# Computed interface variants of a minibinder against the YokE-like PH domain-containing protein from Frankiaceae

Target sequence: MGAGLFVENPVSVTCFLRGAADAVPPRWSFGVLILDGRTLTWRSFYYCSRNRVTRLPSRLDVEQVREVRGAEKFKIKADLFRIVVCQSTSGRLELGLPALDVPLVRRAIQRDQGESFPVSG

Starting binder sequence: QEELDKEDIKEFIKALRDHAQRFMKIAKKIGDPSAQELIETLEEMLQRLQRLEEALDREEEYRELTKELFEIFEELQRVIARFYEENPDEFEAQ

Computed backbone of the complex, before any changes:
Amino acid sequence: MGAGLFVENPVSVTCFLRGAADAVPPRWSFGVLILDGRTLTWRSFYYCSRNRVTRLPSRLDVEQVREVRGAEKFKIKADLFRIVVCQSTSGRLELGLPALDVPLVRRAIQRDQGESFPVSG
Amino acid sequence: QEELDKEDIKEFIKALRDHAQRFMKIAKKIGDPSAQELIETLEEMLQRLQRLEEALDREEEYRELTKELFEIFEELQRVIARFYEENPDEFEAQ
Repeated sequence: MGAGLFVENPVSVTCFLRGAADAVPPRWSFGVLILDGRTLTWRSFYYCSRNRVTRLPSRLDVEQVREVRGAEKFKIKADLFRIVVCQSTSGRLELGLPALDVPLVRRAIQRDQGESFPVSG
Repeated sequence: QEELDKEDIKEFIKALRDHAQRFMKIAKKIGDPSAQELIETLEEMLQRLQRLEEALDREEEYRELTKELFEIFEELQRVIARFYEENPDEFEAQ
């Protein structure tokens, strides 16, 4: 229980989200990713769905961290954003995050970083 | 631009404050005179965010607060991009 060693306040990160997982928008949408222990919640600012708040799967597997490419630059207009590509039991999803926040989000996703797949930025 | 609700505004403010503070720590470690101007800019942004948070408790409509939050977000992205152009290795240190 790493989180039980001391109480941490939830961390909020500006985040673009898209994917195939349930309740995840299929096209890039902007909002805030809330990191609360092992729980990742995403709150949409512009997503027109009945559920603007989505609890992401608790078992995300980071497959890749990549740069924003091609047409994505028209939606994610900050050169310092990176795309964290994740797999989950309900499908693939991608998080567009400020580069400085990628290690923070990755640690929240991957509680034990020992033999986890390293991300070469 | 649509009006964010109160909870969206609270979360957006927190995300921007958290990000600006992490960036401020990097700028302070550099100690270069050019970083001092960046530090002052970030402090002004943090003060703006604090005033918006205080106003949020008093306001009944959130359109202007929403507009200013997106302006701060865009300004923060420009400030970070310029700093990274001048100090590219600083972000690779994690």

## The site and the starting interface

Every structure, contact and change in affinity described here was computed by a structure prediction model; none was measured in an experiment. Each variant was compared with the template, the best design so far, and replaced it only if its predicted binding was stronger.

The target site combines a greasy surface with charged residues around it. Strand residues V11, V13, T14, F30, V32 and F81 lie near the loop residues F45, Y46 and L80, while L100 and L104 belong to a helix. Charge comes from R43 and R52 on one side and from K77, D79 and D101 elsewhere.

The 94-residue binder met this site mainly with helix 1 and helix 3. In the starting model, binder F12 in helix 1 sat against target T14, F30 and F45, and binder F70 and F73 in helix 3 also reached F30. Binder D5 and D8 formed salt bridges with the target arginines, K14 hydrogen-bonded to the backbone of P10, and R22 paired with D101.

## The N-terminal loop, helix 1 and the middle of helix 3

The first variant carried D5F+D18Y+I80F. It was predicted to weaken binding greatly, and the model gave no reliable placement for it. In the template, D5 paired with target R52, D18 made only light contact with V11 and S12, and I80 had no lasting contact. Three bulky aromatic side chains may have been hard to accommodate together, but their separate effects are unknown.

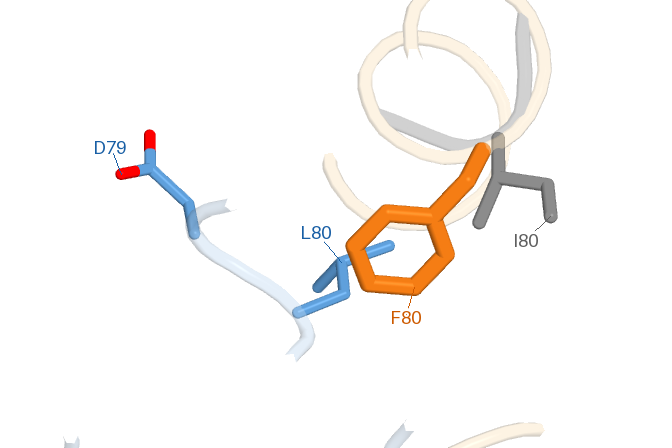
Close-up of I80F near target D79 and L80, with the variant laid onto the earlier design's pose; the old side chain is gray, the new one orange and the target's residues blue. Here and below, any dashes link polar atoms that lie close in one sampled model; a bond that most other predictions lack is treated as absent in the text.

The next variant combined F12V+L16Y+D18N, all in helix 1. Predicted affinity fell greatly, again without a dependable pose. F12 had been the template's contact with target T14, F30 and F45, whereas L16 only grazed T14. Valine is smaller than phenylalanine and has no aromatic ring, so a poorer fit at position 12 is a plausible contributor, though not an isolated one.

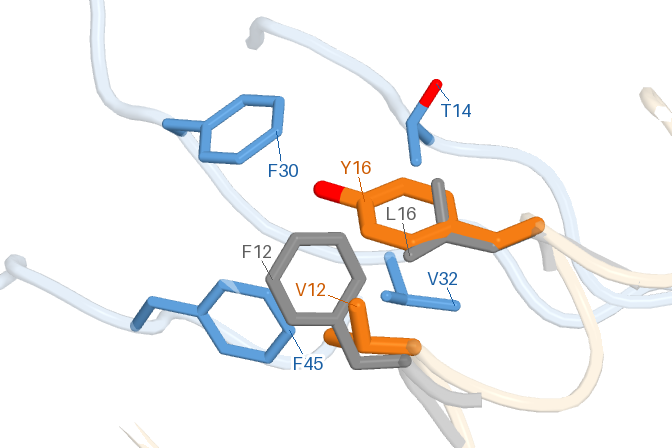
Close-up of F12V and L16Y near target T14, F30, V32 and F45, with the variant laid onto the earlier design's pose.

D8S+E11D+F73M was tested next, with two mutations in helix 1 and one in helix 3. This variant was predicted to strengthen binding greatly and became the template. S8 gave up the salt bridges that D8 had made with target R43 and R52, but stayed against F45. D11 gained a salt bridge with R43 and touched V32, while M73 kept the contacts of F73 with T14, F30 and F81. Nearby, binder E74 now met L80. The new charge pair at D11 may have helped offset the one lost at position 8, but the gain belongs to the three mutations jointly.

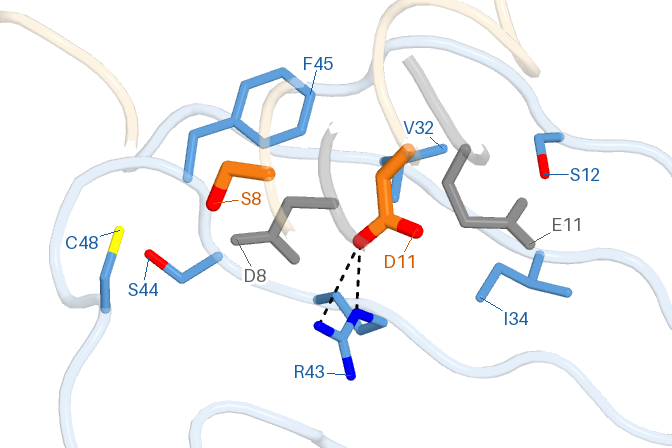
Close-up of D8S and E11D near target S12, V32, I34, R43, S44, F45 and C48.

## Helix 1 beside S12 and D101, and helix 3 beside L100

With the template updated, D11E+A15I+H19D altered three helix 1 positions. Binding was predicted to weaken greatly, and no trustworthy pose emerged. The template's D11 paired with target R43, A15 lay against S12 and V13, and H19 hydrogen-bonded to D101. Aspartate at position 19 would place a second negative charge near D101, a likely source of repulsion, although the other two mutations may also have contributed.

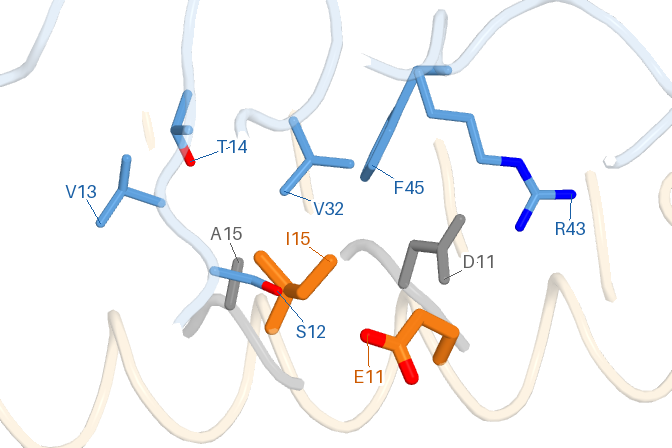
Close-up of A15I and D11E near target S12, V13, T14, V32, R43 and F45.

E7W+A15T followed. Its predicted affinity was far lower than the template's, and the model could not place it with confidence. E7 had no lasting target contact, while A15 sat against target S12 and V13. Threonine is larger than alanine, so crowding at position 15 is one possible reason; the tryptophan at position 7 cannot be ruled out as another.

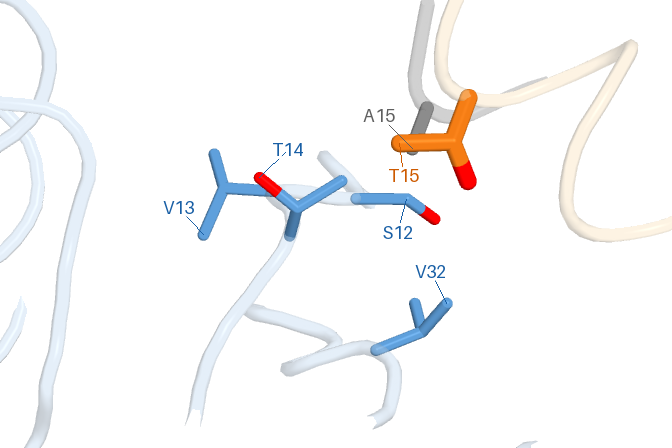
Close-up of A15T near target S12, V13, T14 and V32.

The pair D5P+A81L changed the N-terminal loop and helix 3. It was predicted to strengthen binding, a plain rather than a large gain, and it became the template. D5 no longer had a lasting contact in the previous template, and P5 only brushed target F45. At position 81, a slight touch on L100 became a firmer contact. Leucine's larger nonpolar side chain probably suits L100 better than alanine's, but the gain was not separated from any effect of D5P.

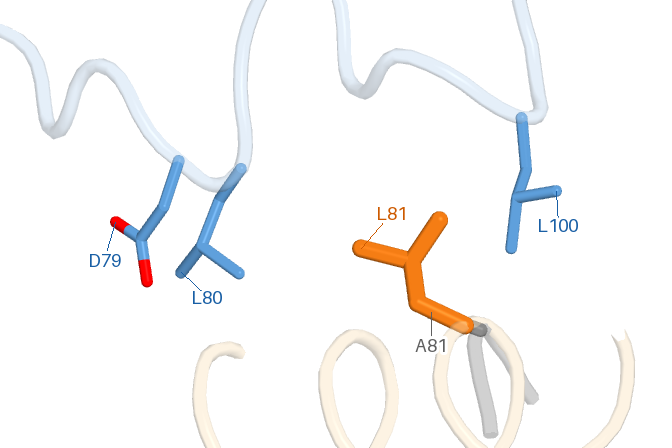
Close-up of A81L near target D79, L80 and L100.

## The P10 backbone, the R43 side and the K77–L80 loop

K14E+Q77D changed one residue in each of the two main helices. Predicted binding weakened greatly, and the binder shifted on the target. K14 had hydrogen-bonded to the backbone of target P10; E14 had no steady contact. Q77 had rested against L80 and P98, whereas D77 only brushed F30. Contacts from D11 to V32, A15 to V13 and R22 to L104 also disappeared. Reversing the charge at position 14 may have cost the P10 contact, but Q77D was changed at the same time.

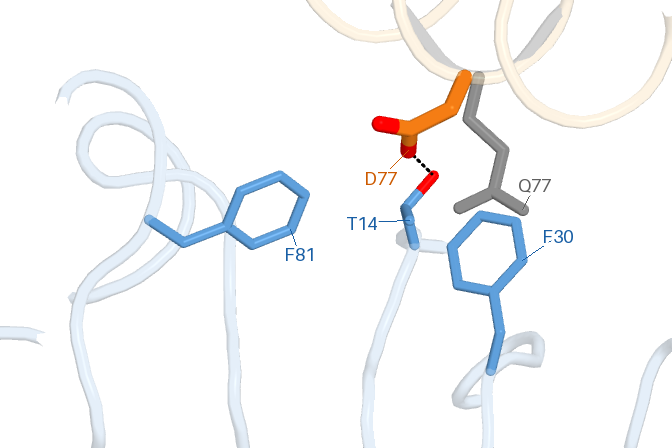
Close-up of Q77D near target T14, F30 and F81, with the old binder laid onto the new pose.

D11Y+F12M tested two neighbors in helix 1. The outcome was a large predicted loss of affinity. Y11 still touched target R43 but lost the salt bridge and the contact with V32; M12 kept F45 but lost T14. Binder E2 gained a contact with Y46. Since tyrosine is normally uncharged, the lost charge pair with R43 offers one reason, alongside the reduced contact at position 12.

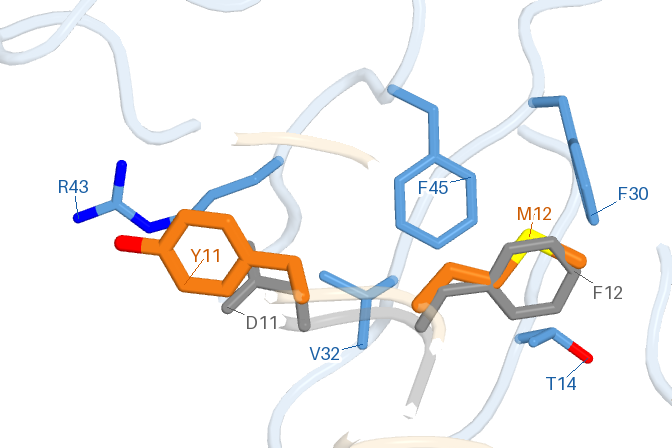
Close-up of D11Y and F12M near target T14, F30, V32, R43 and F45.

E59S+R78G paired a loop residue with one in helix 3. Affinity was predicted to fall greatly. Residue 59 had no steady target contact before or after the mutation. R78, however, had formed a salt bridge with target D79 and lain against L80, while G78 kept only a trace of the L80 contact. F12 gained F30, and D11 lost V32. Glycine has no side chain to replace arginine's charge, which makes R78G the likelier cause, though not a proven one.

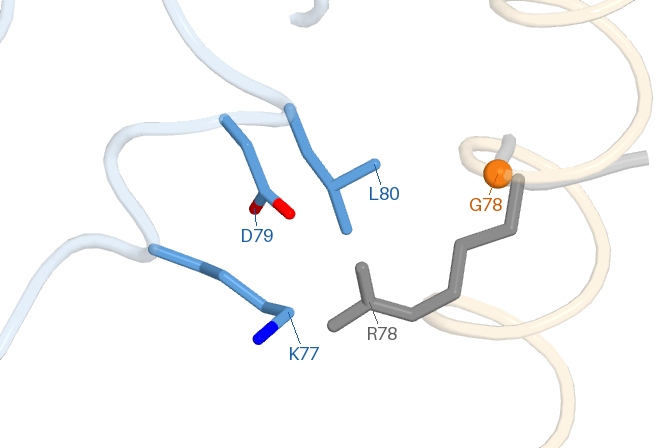
Close-up of R78G near target K77, D79 and L80.

E7L+F12L returned to helix 1. It was predicted to bind far more weakly, with no pose firm enough to interpret. E7 had no steady contact to lose; F12 had met target T14 and F45. Leucine is nonpolar but not aromatic, so greasiness alone may not be enough at position 12. The effect of E7L remains unresolved.

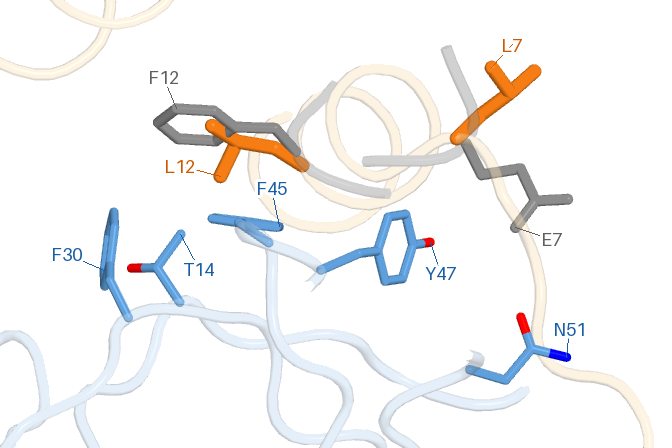
Close-up of F12L and E7L near target T14, F30, F45, Y47 and N51, with the variant laid onto the earlier design's pose.

The variant L16A+E74Q+R78K brought another large predicted loss, also without a reliable pose. L16 had made only slight contact with target T14. E74 paired with K77 and touched L80, and R78 paired with D79 beside L80. Glutamine is neutral and cannot keep the salt bridge with K77. Lysine does retain a positive charge, so loss of charge cannot explain any harm from R78K.

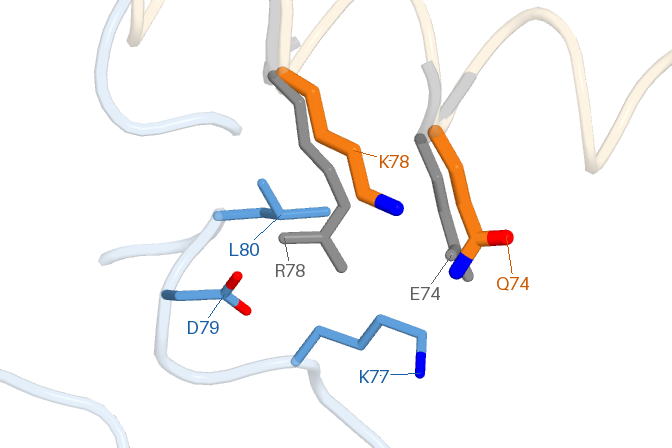
Close-up of E74Q and R78K near target K77, D79 and L80, with the variant laid onto the earlier design's pose.

## The F30 contact, the F45 loop and the L100 end

E7S+F70M was predicted to weaken binding greatly, even though several contacts looked favorable. S7 hydrogen-bonded to target N51, M70 stayed against F30, F12 also reached F30, and binder T66 met F45. The recorded loss was the hydrogen bond from the S8 side chain to the backbone of F45. These contacts do not account well for so large a drop.

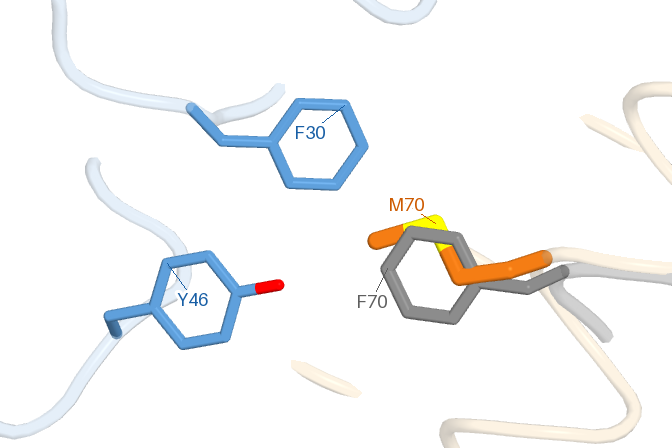
Close-up of F70M near target F30 and Y46.

F70S+Y84K replaced two aromatic residues in helix 3. Predicted affinity dropped greatly, and the pose was too uncertain to read. F70 had contacted target F30, and Y84 had contacted L100. Serine is small and polar, and lysine is charged, so both are probably poorer partners for these nonpolar residues; their shares of the loss cannot be divided.

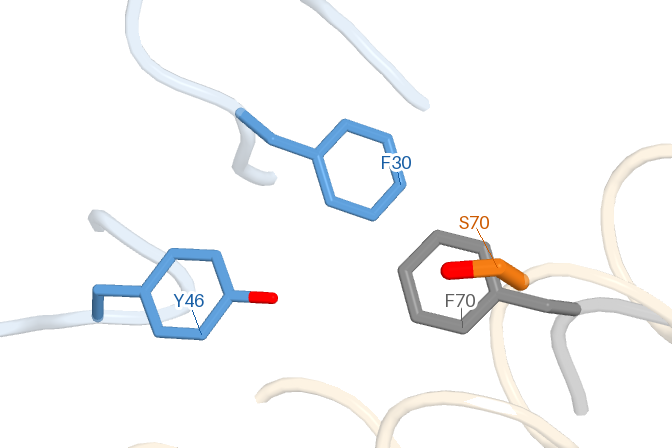
Close-up of F70S near target F30 and Y46.

D11E+L81V made two conservative changes, yet was predicted to weaken binding greatly. E11 kept target V32 and gained a hydrogen bond to S12, but lost the salt bridge with R43. V81 lost its steady contact with L100. F12 gained F30, while H19 lost D101 and R22 lost L104. Valine's smaller side chain may explain the missing L100 contact, but the variant does not show which mutation mattered more.

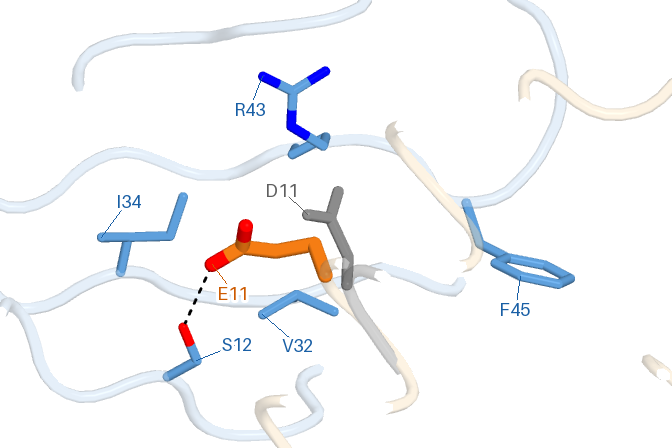
Close-up of D11E near target S12, V32, I34, R43 and F45.

S8N+R78Y+L81D spanned both helices. It, too, was predicted to bind far more weakly, and its placement was unreliable. The template's S8 met F45 and its backbone, R78 paired with target D79, and L81 touched L100. A charged aspartate is a poor match for nonpolar L100, and tyrosine cannot supply arginine's positive charge. Either change could have contributed, as could S8N.

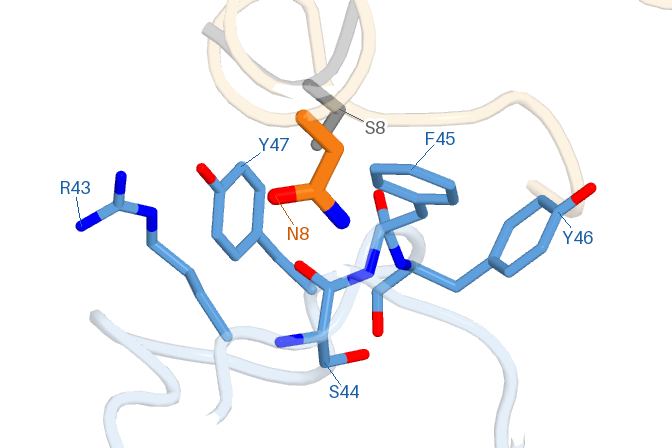
Close-up of S8N near target R43, S44, F45, Y46 and Y47, with the variant laid onto the earlier design's pose.

D18E+H19Q+R78V also led to a large predicted fall in affinity, accompanied by a shifted pose. E18 kept the hydrogen bond to the backbone of target S12, and Q19 kept its bond to D101. V78, in contrast, lost the salt bridge with D79 and nearly all contact with L80. F70 gained F45, but K14 lost the P10 backbone and Q77 lost P98. Valine's lack of charge is a reasonable partial explanation.

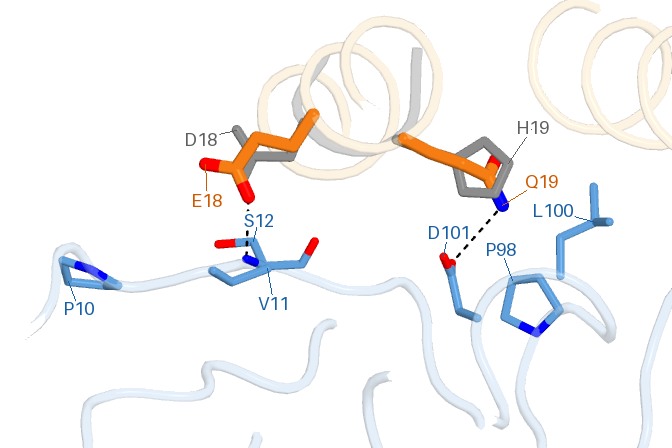
Close-up of H19Q and D18E near target P10, V11, S12, P98, L100 and D101.

K14E+E74W+Y84W was predicted to weaken binding plainly, but not greatly. E14 lost the contact with the P10 backbone. W74 stayed near target K77 and L80 without the salt bridge, and W84 remained against L100. F12 gained F30, while contacts from D11 to V32, A15 to V13 and R78 to D79 were lost. Tryptophan can cover a surface but cannot replace glutamate's negative charge beside K77, which may explain part of the loss.

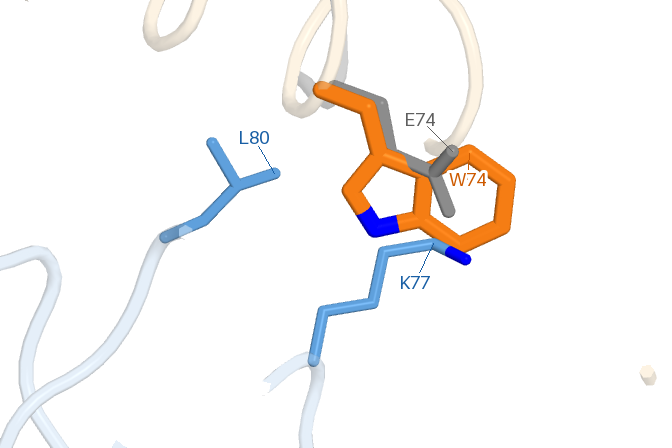
Close-up of E74W near target K77 and L80.

## The complete interface

The best design was the template formed by D5P+A81L, which also retained D8S+E11D+F73M. Its predicted affinity was far higher than that of the starting binder, and its modelled interface was confident.

Final binder sequence: QEELPKESIKDFIKALRDHAQRFMKIAKKIGDPSAQELIETLEEMLQRLQRLEEALDREEEYRELTKELFEIMEELQRVILRFYEENPDEFEAQ

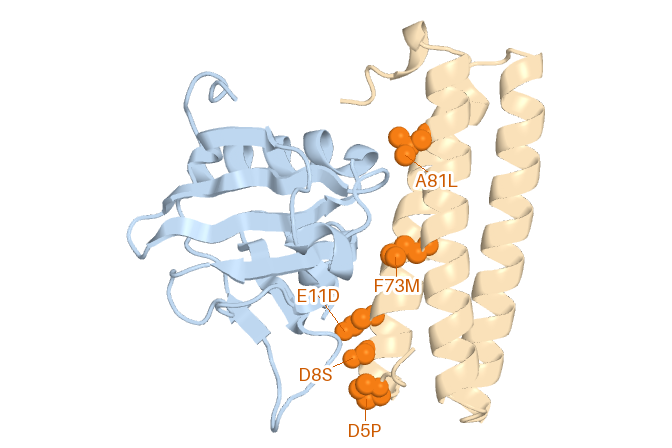
The whole final complex, with the target in pale blue, the binder in pale orange and the side chains that differ from the start shown as orange spheres.

## What this target wants from a binder

The predictions favor a helix 1 that places an aromatic residue at F12, against target T14 and F45. Valine, methionine and leucine all appeared there in weaker variants, though always with other mutations. Beside it, D11 is favored for pairing with R43 while touching V32; glutamate and tyrosine fared worse in combination. Small A15 suits the surface at S12 and V13, and K14 should keep its positive charge near the P10 backbone. S8 offers a compact polar contact with F45. At the D101 end, R22 supplies a complementary charge and H19 a hydrogen bond, so acidic residues there are best avoided.

Helix 3 appears to need both greasy and charged side chains. F70 and M73 cover F30, while L81 and Y84 provide nonpolar contact with L100. E74 and R78 pair with K77 and D79, and Q77 rests against L80 and P98. Every replacement tried at R78, including lysine, occurred in a far weaker variant, so arginine is the safer choice, although no variant tested it alone.

The predictions advise against removing these charge pairs, shrinking the contact with L100 or crowding A15. They also show that preserving a contact does not guarantee preserved affinity. Because the mutations were always tested in groups, these preferences are best treated as hypotheses for single-mutation tests.